User: The target is the PRD domain-containing protein from Loigolactobacillus rennini.

Target sequence: MTNDDIMASPDIKKMIADAKYPSRTKQVFNFTLIEMKKKQLRPTHTQLLVLANHLSEMVTRSNEHQQLTAVDPKLFDQVSRSAMEIAEKVTNKIGDLAESEKYVLSIHFEAAKQKA

Starting minibinder: DYKFLRALLAKVTELEALENEKNRSEGREPIDGDFLDFGLEIMVEYKKLSEKQRKKFKKIAEKFLSKEITIENVDEHVKFFKDLEKKYKEIVQ

Predicted structure:
């Protein structure tokens, strides 16, 4: 399944269209798909929908200058380097986010690795 | 404990996304991180709990963590999450 096929999925298109910031959410989601493909992640459709919803919430927090609650980084020590690298790139792409955002986001990529 | 907390957080984000899929299909506004916010509150407070409190919470959370969330059962899982929230508050009080 290509990234274009994922972006064309009716439920993902509707989620993006109904997001508070649809244009930026679409841009961020597409960037994230590219980064996941570079690491050979193969997320399920449900994982992609969950990810898209979370990214839309991150974009909203960035645009509205909201800060996600801080977390202890040690909770995420067992997350793989590849999952954390994607999370860092995506969080930096969005910008103006609390540091906790990369840690929470990394769970999505780690789950995609384990599903093979 | 870290594995448990990460699993809880993952389940909360899954629940929020599927509840929002249902909200969209039924013409309701999506929630914007409400379930995530509570999940993070648990993670922050969890390390302040006694071992007895942690064990009690893990037991109560087991039902929430063990079942797969689908569009068909998401309302039931929201009820499990709300019950978990209530019982968590009772444990920390």
């Amino acid at each position: 399944m290509t990234n274009d096929d994922i972006m064309a999925s009716p439920d993902i298109k509707k989620m993006i269209a109904d997001a508070k910031y649809p244009s930026r959410t679409k841009q961020v989601f597409n960037f994230t798909l590219i980064e996941m493909k570079k690491k050979q992640l193969r997320p399920t459709h449900t994982q992609l929908l969950v990810l898209a919803n979370h990214l839309s919430e991150m974009v909203t927090r960035s645009n509205e200058h909201q800060q996600l609650t801080a977390v202890d980084p040690k909770l995420f020590d067992q997350v793989s380097r590849s999952a954390m690298e994607i999370a860092e790139k995506v969080t930096n792409k969005i910008g103006d986010l609390a540091e906790s955002e990369k840690y929470v986001l990394s769970i999505h990529f780690e789950a995609a690795k384990q599903k093979a | 404990d870290y594995k448990f907390l990460r699993a809880l957080l993952a389940k909360v984000t899954e629940l929020e996304a599927l509840e929002n899929e249902k909200n969209r299909s039924e013409g309701r506004e999506p929630i914007d991180g409400d379930f995530l916010d509570f999940g993070l509150e648990i993670m922050v407070e969890y390390k302040k709990l006694s071992e007895k409190q942690r064990k009690k919470f893990k037991k109560i959370a087991e039902k929430f963590l063990s079942k797969e969330i689908t569009i068909e059962n998401v309302d039931e899982h929201v009820k499990f999450f709300k019950d978990l929230e209530k019982k968590y508050k009772e444990i920390v009080q």

All structures and binding effects discussed here are computed predictions rather than measurements.

The first candidate is D32G. The binder's loop residue Asp32 lies near the like-charged target Glu57. How does the substitution affect affinity?

Expert: Predicted affinity decreases sharply, so the starting design remains the incumbent. Gly32 only grazes target Glu57. Binder Leu40 gains contact with target Val104, while binder Arg6 loses target Phe76. Glycine may loosen the loop at a cost greater than any relief from repulsion.

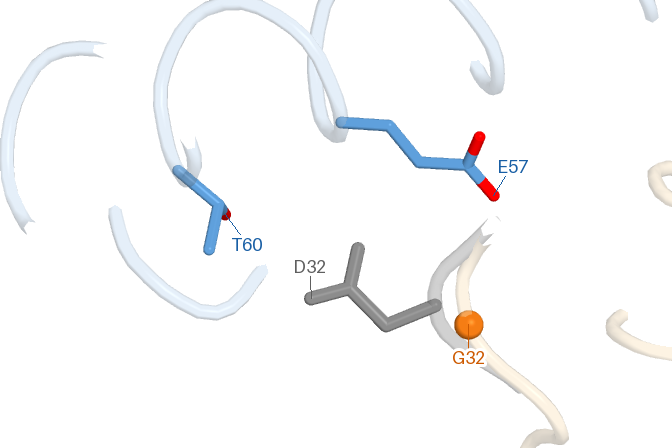
D32G beside target Glu57 and Thr60, with the old side chain gray, the new residue orange and target residues blue. Here and below, any dashes link polar atoms that lie close in one sampled model; only those that persist from model to model count as bonds in the text.

User: Binder Glu16, in helix 1, also sits near target Glu57. Is binding enhanced by E16Q?

Expert: No, predicted binding is greatly diminished. Gln16 hydrogen-bonds to target Glu57, but binder Asn20 loses its hydrogen bond to target Asn53. That may be a poor trade, or the negative charge may serve the binder's own structure.

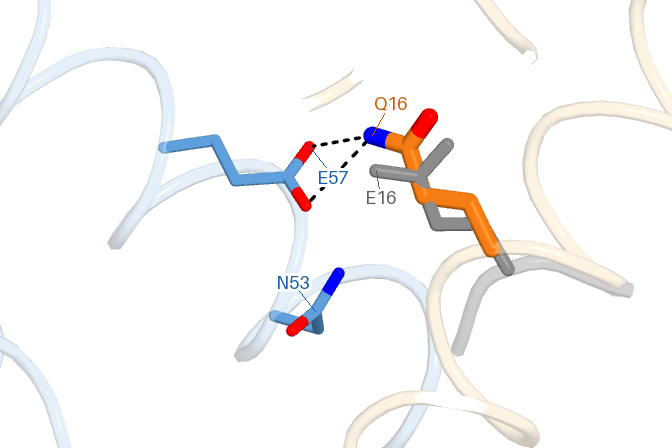
E16Q with target Asn53 and Glu57.

User: Binder Tyr2, at the start of helix 1, rests against target Lys74 and Leu75. Is Y2H predicted to strengthen or weaken binding?

Expert: It is predicted to strengthen it, and this candidate becomes the incumbent. His2 keeps both contacts and adds a hydrogen bond to the backbone of target Lys74. The smaller ring probably places a nitrogen where it can bond without giving up packing.

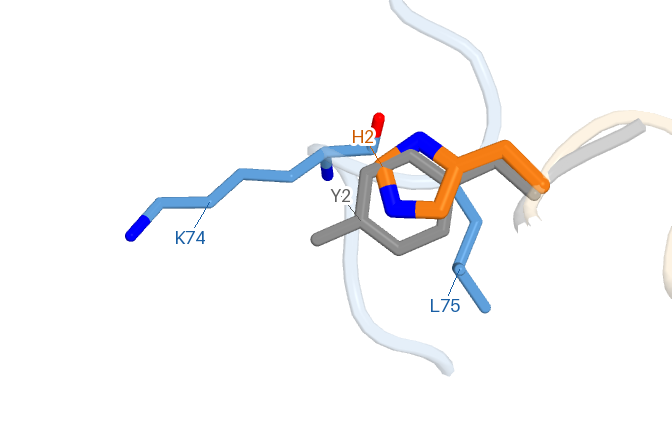
Y2H with target Lys74 and Leu75.

User: H2Y replaces that hydrogen-bonding histidine, and D34E changes a helix 2 residue with no stable target contact. Would the pair raise or lower binding relative to the incumbent?

Expert: Lower it, according to the prediction, so His2 stays. Tyr2 lacks the backbone hydrogen bond, Glu34 finds no lasting partner, and binder Met43 loses target Phe76. Undoing Y2H plausibly explains the decline, though D34E may contribute.

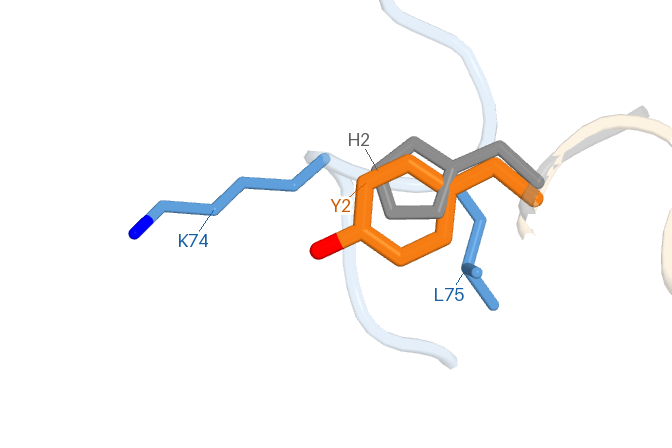
H2Y with target Lys74 and Leu75.

User: Binder Ala10, in helix 1, only brushes target Ile107. Is A10L expected to keep, gain or lose binding?

Expert: It is expected to gain binding, and it joins His2 in the incumbent. Leu10 nestles against target Ile107 and His108. The longer nonpolar side chain probably buries surface that alanine cannot reach, while still suiting a helix.

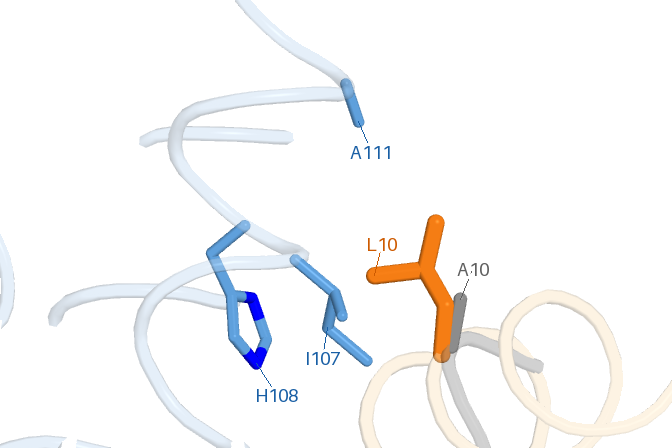
A10L with target Ile107, His108 and Ala111.

User: In helix 1, binder Leu9 contacts target Phe76, Val104 and Ile107, while binder Glu16 neighbors target Glu57. Does L9I with E16V sacrifice binding strength?

Expert: Yes, predicted strength falls, and neither is kept. Of those three partners, Ile9 retains only Ile107, and Val16 scarcely reaches target Asn53 and Glu57. Helix 2 gains contacts without making up the difference. Lost packing, lost charge or the weaker helix preference of beta-branched residues could each be responsible.

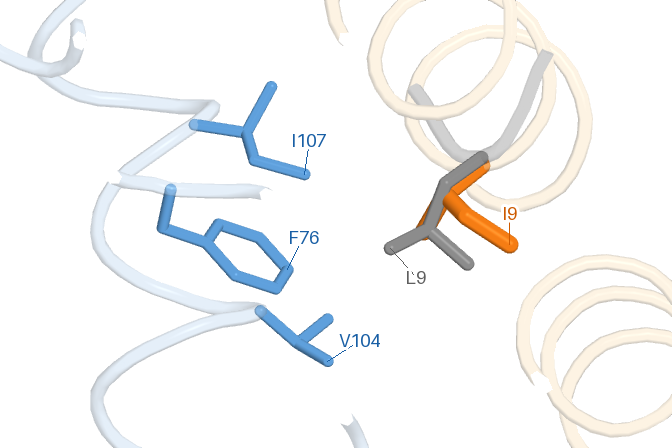
L9I with target Phe76, Val104 and Ile107.

User: Binder Glu14, in helix 1, leans on target Val50. Evaluate the effect of E14L on affinity.

Expert: Computed affinity decreases substantially, so Glu14 stays. Leu14 still meets target Val50, and binder Leu36 gains target Leu68, but binder Leu9 loses target Phe76. Leucine seems a natural partner for valine, yet it may shift the helix away from more valuable packing.

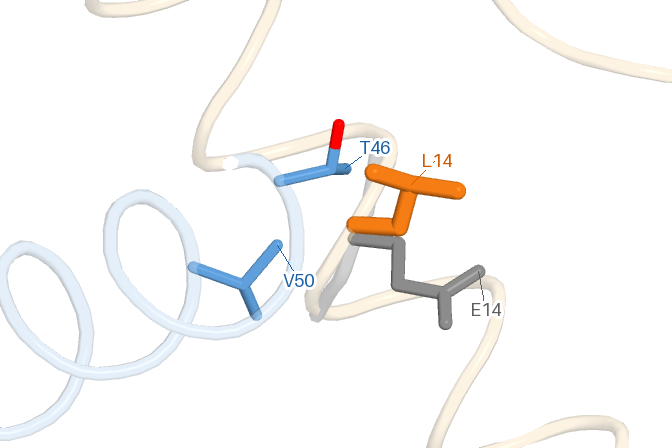
E14L with target Thr46 and Val50.

User: Binder Lys3, in helix 1, has no consistent target contact. Does K3R enhance binding?

Expert: No, predicted binding is essentially unaltered, and the incumbent stands. Arg3 makes no lasting contact either, so exchanging one positive side chain for another probably changes little.

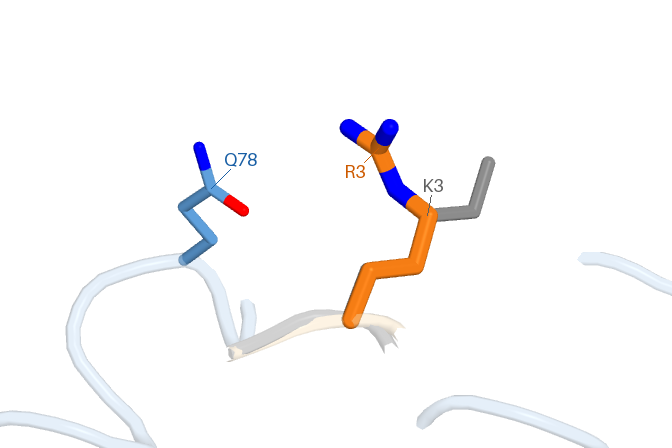
K3R with target Gln78.

User: Binder Arg24, late in helix 1, lies against target Met15 and Asp18. Is R24Y predicted to strengthen or weaken binding?

Expert: Neither; predicted binding stays about the same, and Arg24 is retained. Tyr24 touches the same two residues, with some contacts shifting elsewhere. Covering this surface may matter more than carrying a positive charge.

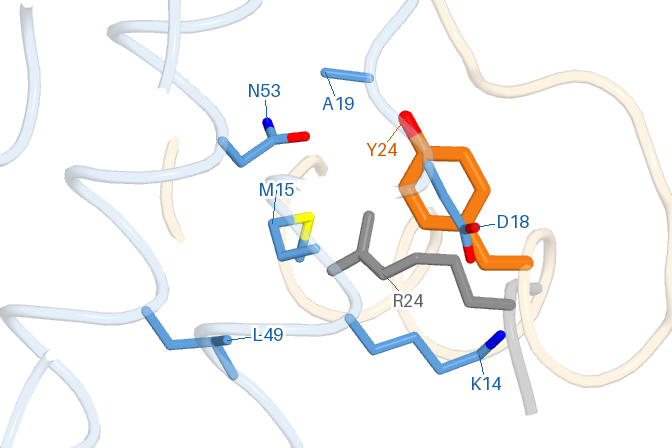
R24Y with target residues including Met15, Asp18 and Asn53.

User: Binder Glu14 and Ala17 both touch target Val50 from helix 1, and Ala17 also meets target Asn53. Would E14Y with A17Y raise or lower binding?

Expert: The pair is expected to lower it greatly and is discarded. Both tyrosines keep the old contacts, and Tyr17 adds target Met15 and Leu49, while binder Glu21 loses that leucine. Two bulky rings may crowd closely spaced helices, though neither substitution can be blamed alone.

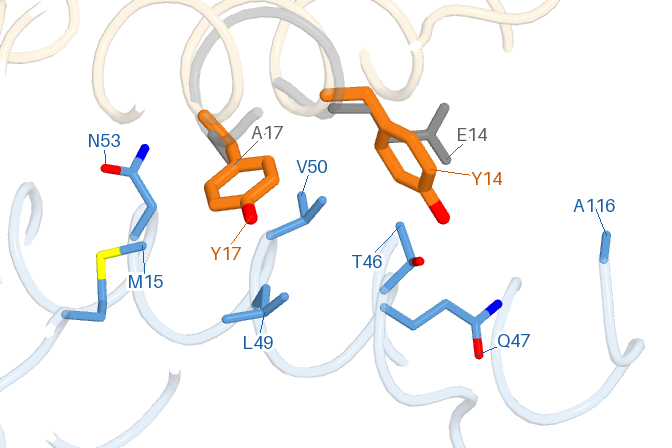
E14Y and A17Y with target residues including Met15, Leu49, Val50 and Asn53.

User: E16L makes the binder's glutamate beside target Glu57 nonpolar. Should this candidate keep, gain or lose binding?

Expert: It is predicted to lose a great deal, so Glu16 stays. Leu16 hardly reaches target Asn53 and Glu57, and binder Glu21 loses target Leu49, although helix 2 gains contacts. The glutamine, valine and leucine candidates all decline, suggesting that glutamate has a role its target contacts do not reveal.

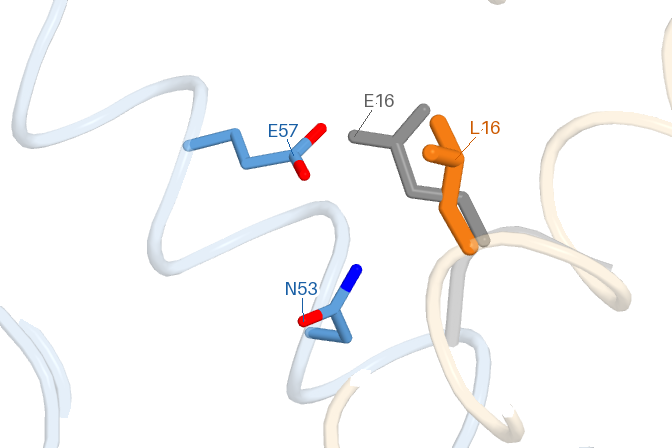
E16L with target Asn53 and Glu57.

User: Binder Glu21, in helix 1, touches target Leu49 near the like-charged target Asp11. Binder Met43, in helix 2, touches target Leu75 and Phe76. Does E21F with M43F sacrifice binding strength?

Expert: Yes, modelled strength drops, and the incumbent holds. Phe21 contacts target Asp11, Met15 and Leu49, while Phe43 adds target Val71 to methionine's partners. The extra contacts do not explain the loss; one or both rigid rings may fit less comfortably than the flexible originals.

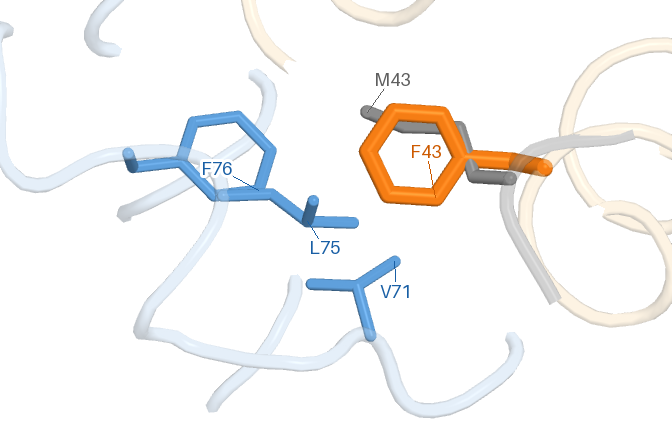
M43F with target Val71, Leu75 and Phe76.

User: In the incumbent, Lys47 of helix 2 only skims target Asp72. What does K47W do to affinity?

Expert: Predicted affinity decreases steeply, so Lys47 stays. Trp47 settles against target Leu75 but cannot form the salt bridge to target Asp72 seen in the starting design. Even a loose charge attraction may be worth more here than added bulk.

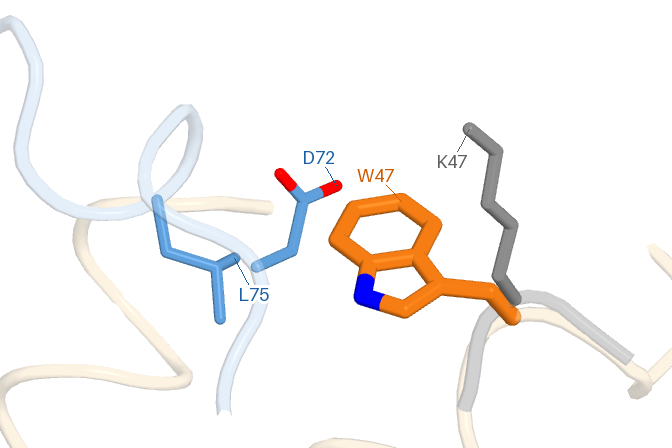
K47W with target Asp72 and Leu75.

User: Binder Leu5, in helix 1, makes glancing contact with target Leu75. Is binding enhanced by L5W?

Expert: No, computed binding is diminished, and Leu5 is kept. Trp5 finds no stable target contact, and binder Leu9 loses target Phe76. The large ring may disturb neighboring packing while supplying none of its own.

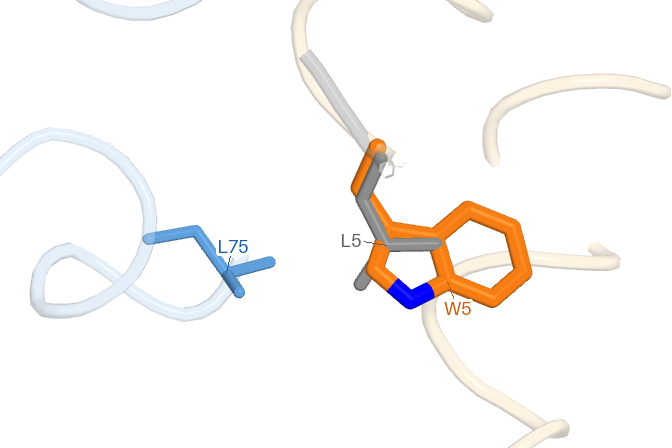
L5W with target Leu75.

User: Binder Arg6, in helix 1, hydrogen-bonds to the backbone of target Leu75 and lies along target Phe76 and Ile107. Binder Leu9 contacts target Phe76, Val104 and Ile107. Is R6V with L9Q predicted to strengthen or weaken binding?

Expert: It is predicted to weaken it severely, and both are dropped. The candidate cannot be placed reliably on the target, so its contacts are unknown. Valine lacks arginine's reach and side-chain hydrogen bonding, and glutamine brings polarity to a hydrophobic patch; either could undermine the interface.

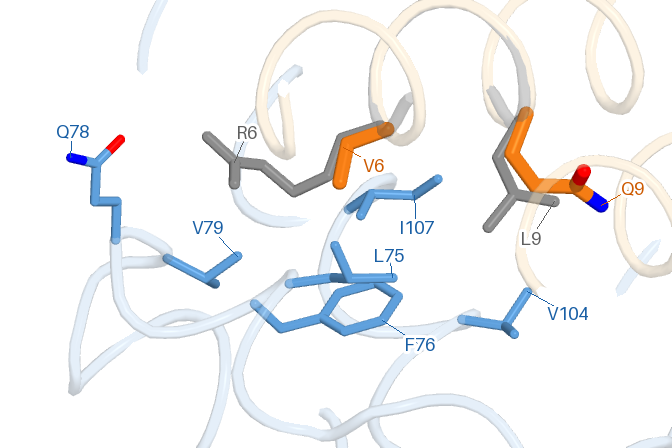
R6V and L9Q laid onto the incumbent's pose, with target residues including Leu75, Phe76, Val104 and Ile107.

User: Binder Asp1, at the N-terminus, has no persistent target contact, and binder Ala17 sits against target Val50 and Asn53. Would D1S with A17G raise or lower binding?

Expert: The pair is expected to raise it, and both enter the incumbent. Ser1 stays uninvolved, and Gly17 only grazes alanine's former partners. Binder Leu18 now rests on target Thr46 and binder Asn20 on target Asn53, while binder Thr13 loses packing against target His108. Glycine may let the helices settle closer, but its effect cannot be separated from that of D1S.

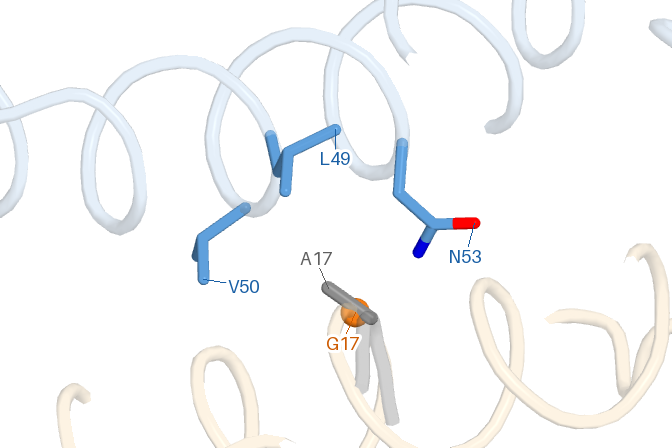
A17G with target Leu49, Val50 and Asn53.

User: Binder Glu21 remains near the like-charged target Asp11. Is E21A expected to keep, gain or lose binding?

Expert: It is expected to keep it, leaving the incumbent unchanged. Ala21 touches target Leu49, and binder Arg24 gains a hydrogen bond to the backbone of target Asp18. The apparent repulsion probably costs little.

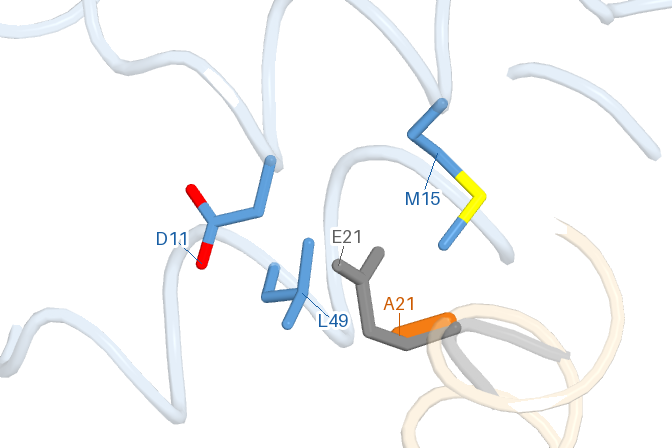
E21A with target Asp11, Met15 and Leu49.

User: Binder Leu10 fits against target Ile107 and His108. Does L10E sacrifice binding strength?

Expert: Yes, much predicted strength is lost, so Leu10 stays. Glu10 contacts target Ile107 and Ala111 but leaves target His108, which also loses its hydrogen bond with binder Thr13. Binder Lys47 regains its salt bridge without rescuing the candidate. Partly burying a charge on this largely nonpolar surface is probably costly.

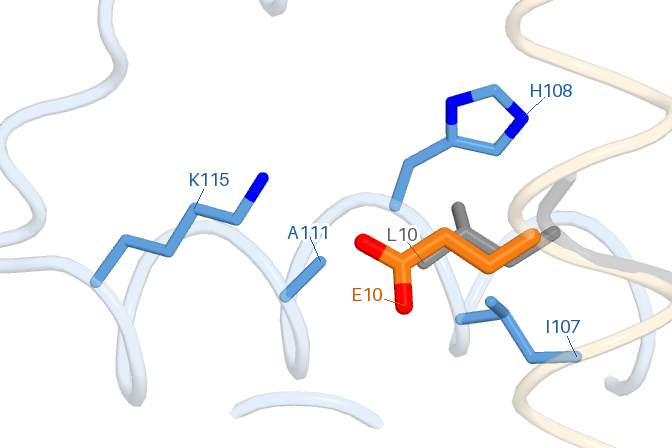
L10E with target Ile107, His108, Ala111 and Lys115.

User: Which design is best overall?

Expert: The incumbent carrying D1S, Y2H, A10L and A17G. It is predicted to bind far better than the starting design, and its interface is modelled with confidence.

Final sequence: SHKFLRALLLKVTELEGLENEKNRSEGREPIDGDFLDFGLEIMVEYKKLSEKQRKKFKKIAEKFLSKEITIENVDEHVKFFKDLEKKYKEIVQ

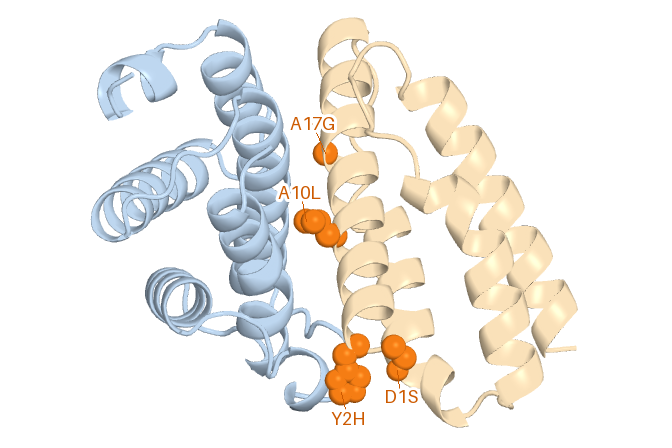
The final complex, with the target pale blue, the binder pale orange and the side chains changed from the start as orange spheres.

User: What does this target want from a binder?

Expert: The predictions favor an interface carried mainly by helix 1, with leucines at binder positions 9 and 10 covering target Phe76, Val104, Ile107 and His108. Hydrogen bonds surround that patch: binder His2 to the backbone of target Lys74, binder Arg6 to target Gln78 and the Leu75 backbone, and binder Thr13 to target His108. Helix 2 adds nonpolar support, with Leu40 on target Leu68 and Thr69, and Met43 on target Leu75 and Phe76.

Farther along helix 1, the predictions lean toward a small residue at 17, although that evidence comes from paired substitutions. Around it, binder Glu14, Leu18 and Asn20 meet target Val50, Thr46 and Asn53, respectively. Binder position 24 accepts arginine or tyrosine against target Met15 and Asp18, and position 21 accepts glutamate or alanine.

The predictions disfavor a negative charge at binder position 10, leucine at 14, tryptophan at 5 or 47, and the joint replacement of Arg6 and Leu9. They also favor keeping binder Glu16 and Asp32 despite the nearby target Glu57. Here, neither removing an apparent charge clash nor adding aromatic contacts is enough to improve predicted binding.